User: Which surface of the DUF2795 domain-containing protein from Cupriavidus does this 80-residue minibinder cover?

Target: MTTRTKQDHGTRSQAGEQGGKSGGGEDTGMPNPIELQRALKGVDYPASRDQLLDKAREAGADASITEALEGIPDREYEDPAQVSEAVAHKR

Starting binder: SKKEEIIKKLKDIAKDIIKTIKDPNKAIEEFLYDYLQILKDVKKELDPETIKEIRSAFNDILNDLIDYLEEKLKKKKKKQ

Structure prediction before any mutation:
């Protein structure tokens, strides 16, 4: 498939963040589940939301992961499955 | 013991998942879901120290599953 997308026909990079995005698709803010769990490897449970955020940042997690963790309830999490459950229920 | 039975069940679930679910994200989601259902049942029967040991074993199994799935994701033409 050699479809040229467009866009930016006179200009190759347009404002901001659109330079590589040409997918269309879903507007979900859900983080990637395996990347979330990867970012939480090594956390000592039980762990607070701030401890999870610190660990994810040390692991180099991208903004989708850290933004999701910022949105979960500020409480103690007893294992990584509780964290994923909380992330999935975030609105 | 009941603890060892549950830990073996979690290991068996993880093994079945990698045979039947090709999408790594769905595999992780399924494992987490199955674990949470098992934990809800066993928390009614087992003491907190035993539950803590089960959570620790789950975390070990999850990390191994993640490593396995990540290796498969990075497999292109050249693998290590």
């Amino acid at each position: 498939m050699t479809t040229r997308t467009k866009q930016d026909h006179g200009t190759r990079s347009q404002a901001g963040e659109q330079g590589g995005k040409s997918g269309g698709g879903e507007d979900t803010g859900m983080p990637n589940p395996i990347e979330l769990q990867r970012a939480l490897k090594g956390v000592d449970y039980p762990a607070s939301r701030d401890q999870l955020l610190d660990k994810a940042r040390e692991a180099g997690a991208d903004a989708s992961i850290t933004e999701a963790l910022e949105g979960i309830p500020d409480r103690e999490y007893e294992d990584p499955a509780q964290v994923s459950e909380a992330v999935a229920h975030k609105r | 013991s009941k603890k060892e039975e549950i830990i073996k069940k979690l290991k068996d679930i993880a093994k079945d998942i990698i045979k039947t679910i090709k999408d790594p994200n769905k595999a992780i989601e399924e494992f987490l879901y199955d674990y949470l259902q098992i934990l809800k049942d066993v928390k009614k029967e087992l003491d907190p120290e035993t539950i803590k040991e089960i959570r620790s074993a789950f975390n070990d199994i999850l990390n191994d599953l993640i490593d396995y799935l990540e290796e498969k994701l990075k497999k292109k033409k050249k693998k290590q």

Expert: Its second and third helices cover two target stretches. One presents nonpolar P33 and I34, polar Q37 and basic R38 and K41; the other presents acidic E78 and D79 beside nonpolar P80 and A81. All structures and binding outcomes here are computed predictions, not measurements. Each variant is compared with the template, the best design so far.

User: What does L32Q do in the binder's second helix?

Expert: Predicted affinity holds steady, so the template stays. Glutamine keeps leucine's contact with target A81 and adds a hydrogen bond to target S84. Binder I28 and L36 lose target P33 and E85, respectively, which may offset that gain.

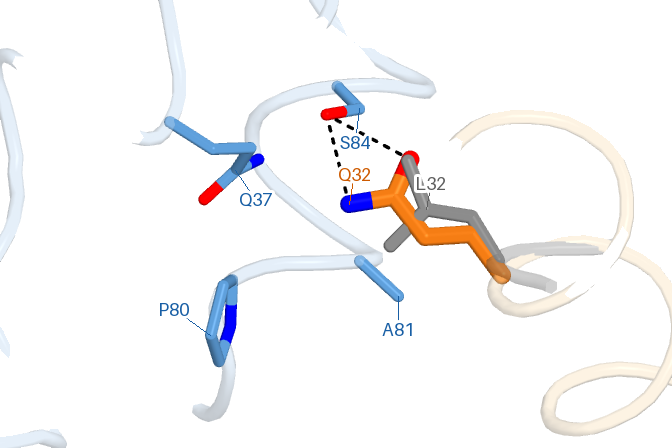
L32Q near target Q37, A81 and S84, with the old side chain gray, the new one orange and target residues blue. In every panel, a dashed line is a polar contact in that particular model; some don't hold up in repeat predictions, and the text doesn't count them.

User: And T50D, in the third helix?

Expert: The predicted effect is neutral, and threonine stays. Neither side chain makes lasting contact with the target, though binder N25 gains a contact with target I34.

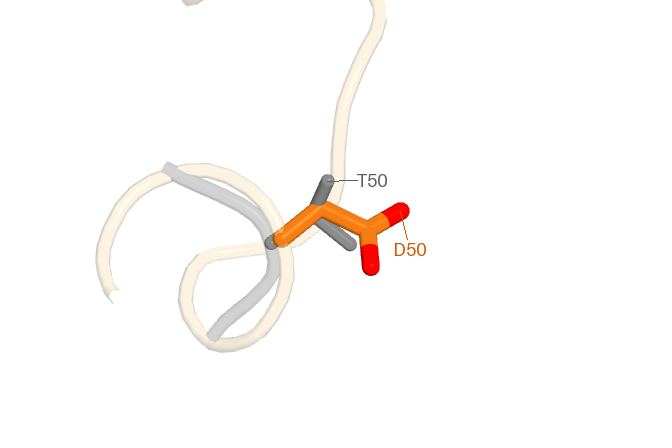
T50D, with no target residue near enough to draw.

User: What about I28V+L32Q+N63H+I66V, spanning both helices?

Expert: Predicted affinity rises, and this becomes the template. Binder Q32 hydrogen-bonds to target Q37 and S84, while H63 reaches target Q37 as well as K41. The valines touch less: V28 keeps target I34 but loses P33, and V66 only grazes the surface. The added contacts around target Q37 may help, but no single replacement can take the credit, and L32Q alone is neutral.

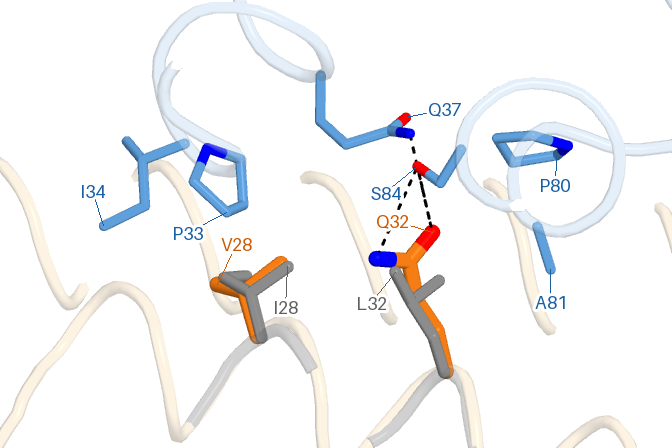
L32Q and I28V near target P33, I34, Q37 and S84, with the old binder overlaid on the new pose.

User: How does Y35F fare in the second helix?

Expert: Predicted binding is about the same, so tyrosine remains. Phenylalanine loses the hydrogen bond to target D79 but still lies against D79 and A81, suggesting that the hydroxyl is dispensable.

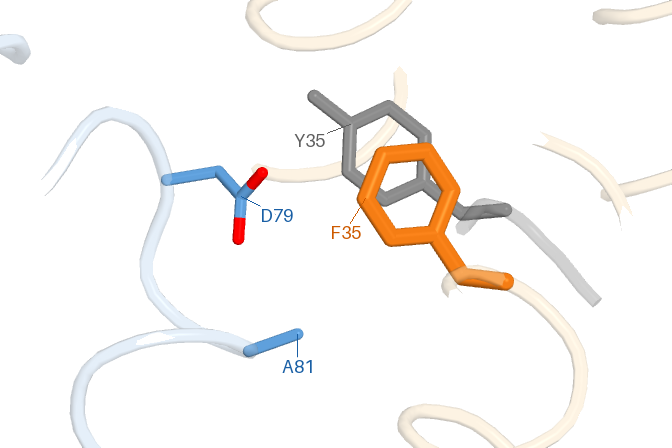
Y35F beside target D79 and A81.

User: What happens with L62G in the third helix?

Expert: It is predicted to impair binding and is dropped. Leucine rests on target Q37 and P80, bridging the two stretches. Glycine has no side chain to do so, and binder Q32 also loses its hydrogen bond to target Q37. Glycine's flexibility may loosen the helix too.

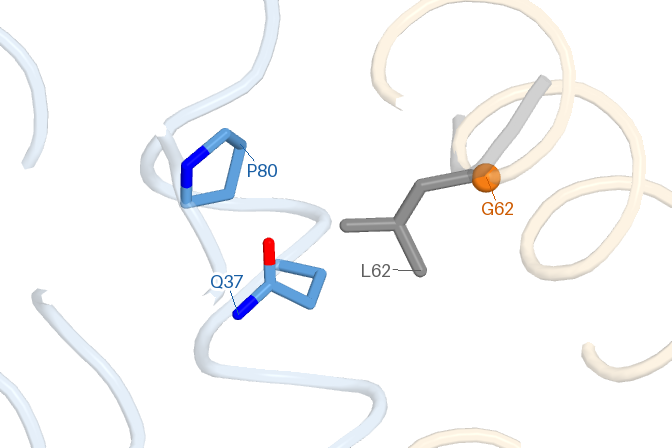
L62G beside target Q37 and P80.

User: And V28I, restoring the starting residue?

Expert: Predicted affinity hardly moves, and valine stays. Both branched side chains touch target I34, so either seems to suit this nonpolar spot. Binder V66 gains contact with target R38, without evident benefit.

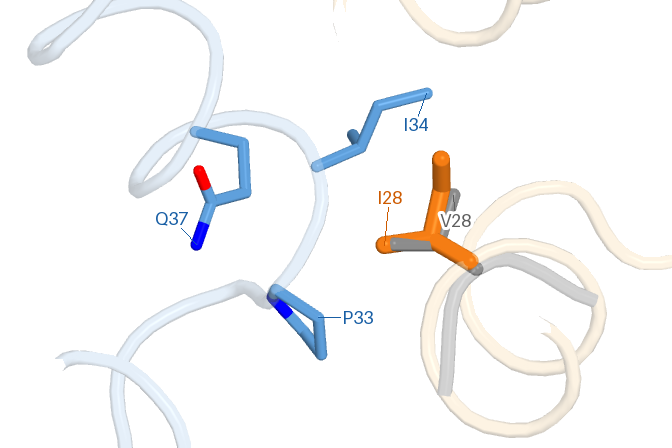
V28I near target P33, I34 and Q37.

User: What does Q32R do?

Expert: The modelled interface is about as good as before, so glutamine is retained. Arginine lies against target A81 and S84 without glutamine's hydrogen bonds to Q37 and S84. Binder N25 loses its hold on target P33 and I34, while V66 gains target R38. The contacts do not explain why these losses cost so little.

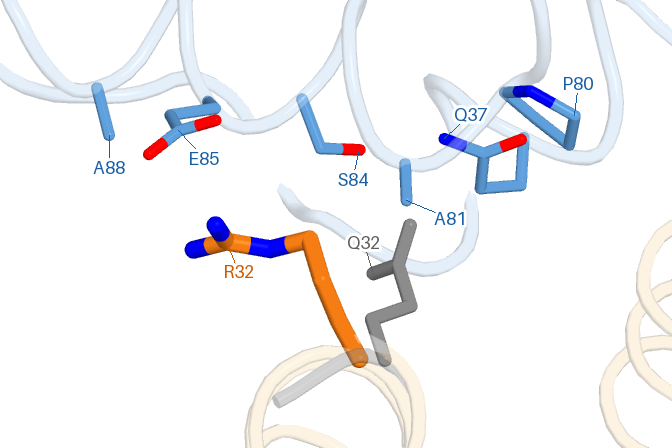
Q32R near target Q37, A81, S84 and E85.

User: How about P24M, early in the second helix?

Expert: Predicted affinity falls sharply, and proline stays. It only brushes target I34, yet the methionine variant cannot be placed reliably on the target. Proline may shape the start of the helix, or methionine may be too long here; the contacts cannot settle it.

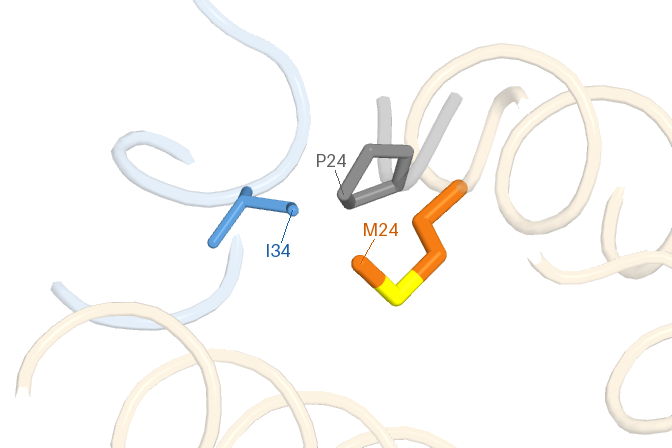
P24M near target I34, with the variant overlaid on the template's pose.

User: What comes of L39A+L62I+V66A+E70V?

Expert: The modelled interface deteriorates greatly, and none is kept. Binder A39 loses a faint contact with target D79, and I62 keeps target Q37 but loses P80. Binder A66 and V70 touch target R38, but E70's salt bridge to it disappears, and binder positions 25 and 70 both let go of target I34. Thinner nonpolar packing is a plausible cause, though the replacements cannot be judged separately.

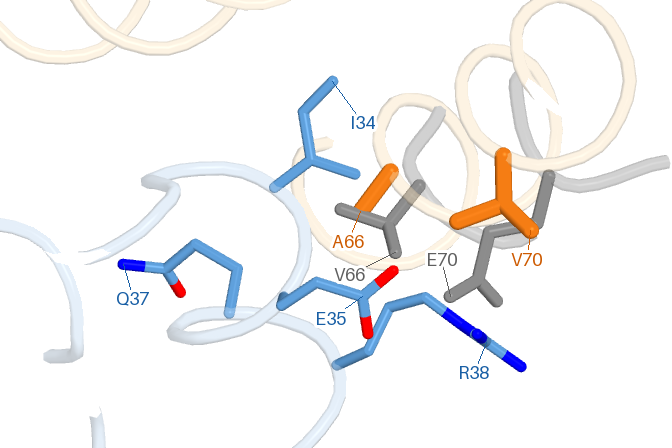
E70V and V66A near target I34, E35, Q37 and R38.

User: And V66Y, in the third helix?

Expert: The predicted effect is strongly negative, so valine remains. Tyrosine presses on target I34 and R38, which valine only skims, but binder N25 loses its hydrogen bond to the I34 backbone and binder L69 loses contact with I34. The bulky ring may wedge the surfaces apart.

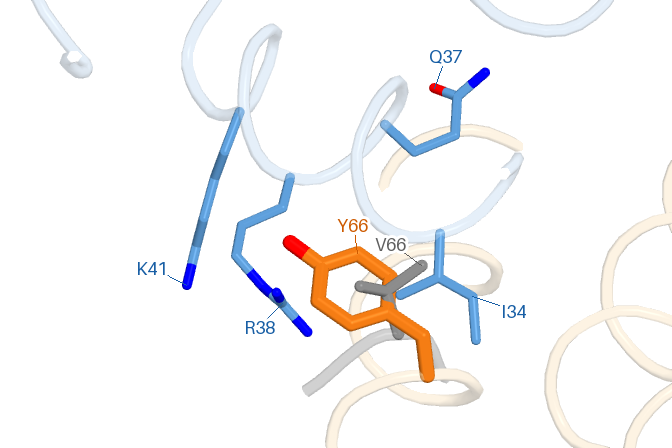
V66Y near target I34, Q37, R38 and K41.

User: What about Y35R+L36R+L39K+L62Q?

Expert: This is predicted to diminish binding severely and is discarded. In the template, binder Y35, L36 and L62 together cover target Q37, D79, P80 and A81, with L39 at the fringe. The variant has no dependable binding arrangement. Although positive charges might seem to suit target D79, losing so much nonpolar surface probably disrupts the interface or the binder's fold.

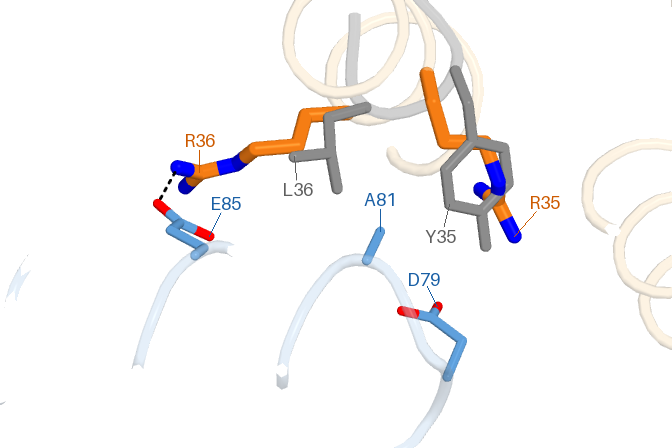
Y35R and L36R near target D79, A81 and E85.

User: How does E70L fare in the third helix?

Expert: It is predicted to boost binding and enters the template. Glutamate forms a salt bridge with target R38 but also sits near negatively charged target E35. Leucine gives up the bridge while keeping contact with target I34 and R38, and binder V66 settles against both. Less repulsion and better nonpolar packing probably act together. E70V also removes the charge, but valine is shorter and its companion replacements obscure its effect.

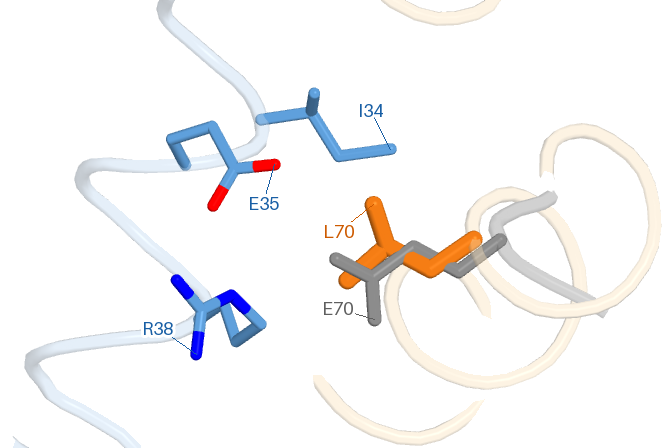
E70L beside target I34, E35 and R38.

User: What does R55S do in the same helix?

Expert: Predicted affinity falls, so arginine stays. Its long, positive side chain forms salt bridges with target E78 and D79, whereas serine makes no lasting contact. Binder Y35 also loses its hydrogen bond to target D79 and its contact with A81, suggesting that arginine steadies this whole patch.

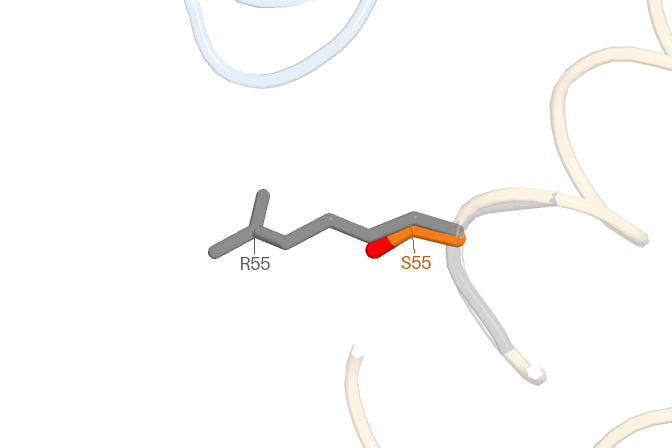
R55S, with the old binder overlaid on the new pose and no target residue near enough to draw.

User: What does V66Y do now that the binder has L70?

Expert: Again it is predicted to impair binding greatly, and it is not adopted. Valine now sits against target I34 and R38, while the tyrosine variant finds no reliable placement. That fits the idea of limited room here.

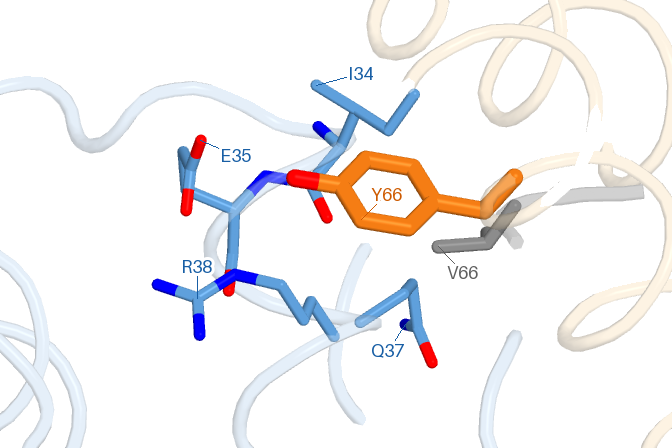
V66Y near target I34, Q37 and R38, with the variant overlaid on the template's pose.

User: And K22P, in the loop before the second helix?

Expert: Predicted binding is essentially unchanged, and lysine stays. Neither residue engages the target steadily. Binder N25 loses a hydrogen bond to target N32, apparently at little cost.

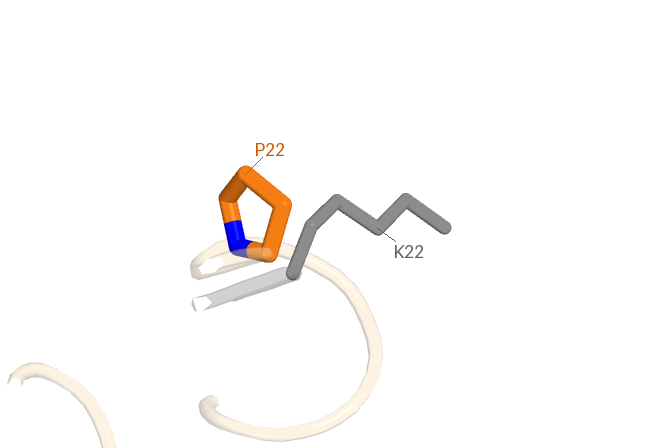
K22P, with no target residue within drawing range.

User: What about D67V, in the third helix?

Expert: The predicted effect is negligible, so aspartate remains. Valine trades the salt bridge with target K41 for packing against that lysine, whose long hydrocarbon stem may make the exchange about even.

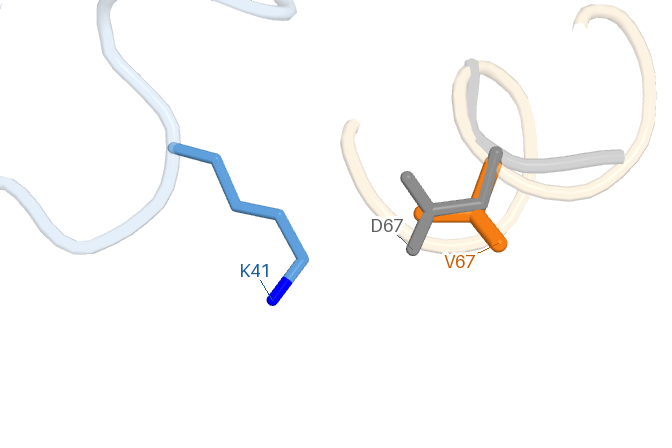
D67V beside target K41.

User: Which design is best overall?

Expert: The one carrying I28V+L32Q+N63H+I66V+E70L. Its predicted binding is far better than the starting binder's, and its interface is modelled with confidence.

Final binder: SKKEEIIKKLKDIAKDIIKTIKDPNKAVEEFQYDYLQILKDVKKELDPETIKEIRSAFNDILHDLVDYLLEKLKKKKKKQ

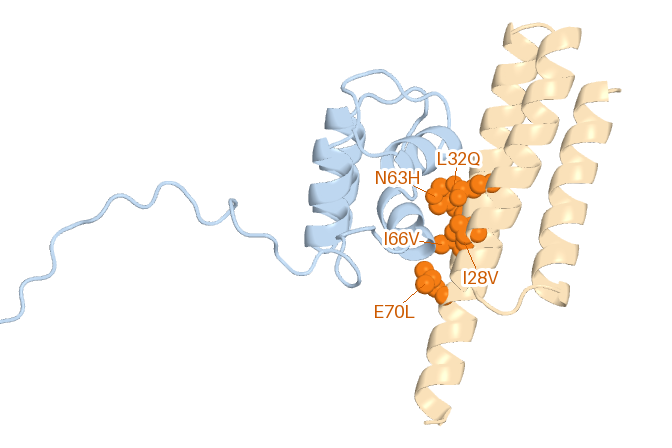
The final complex, with the target pale blue, the binder pale orange and side chains that differ from the start as orange spheres.

User: What does this target want from a binder?

Expert: The predictions favor moderately sized nonpolar side chains along the binder's third helix: leucine at 62 across target Q37 and P80, and valine at 66 with leucine at 70 against target I34 and R38. They also favor arginine at 55, facing target E78 and D79. Binder Q32 and H63 supply hydrogen bonds around target Q37, though their individual worth is uncertain. There is latitude for tyrosine or phenylalanine at binder position 35, valine or isoleucine at 28, glutamine or arginine at 32, and aspartate or valine at 67.

In the binder, the predictions disfavor tyrosine at 66, methionine in place of P24, stripping back the side chain at 55 or 62, and making positions 35, 36, 39 and 62 charged or polar all at once.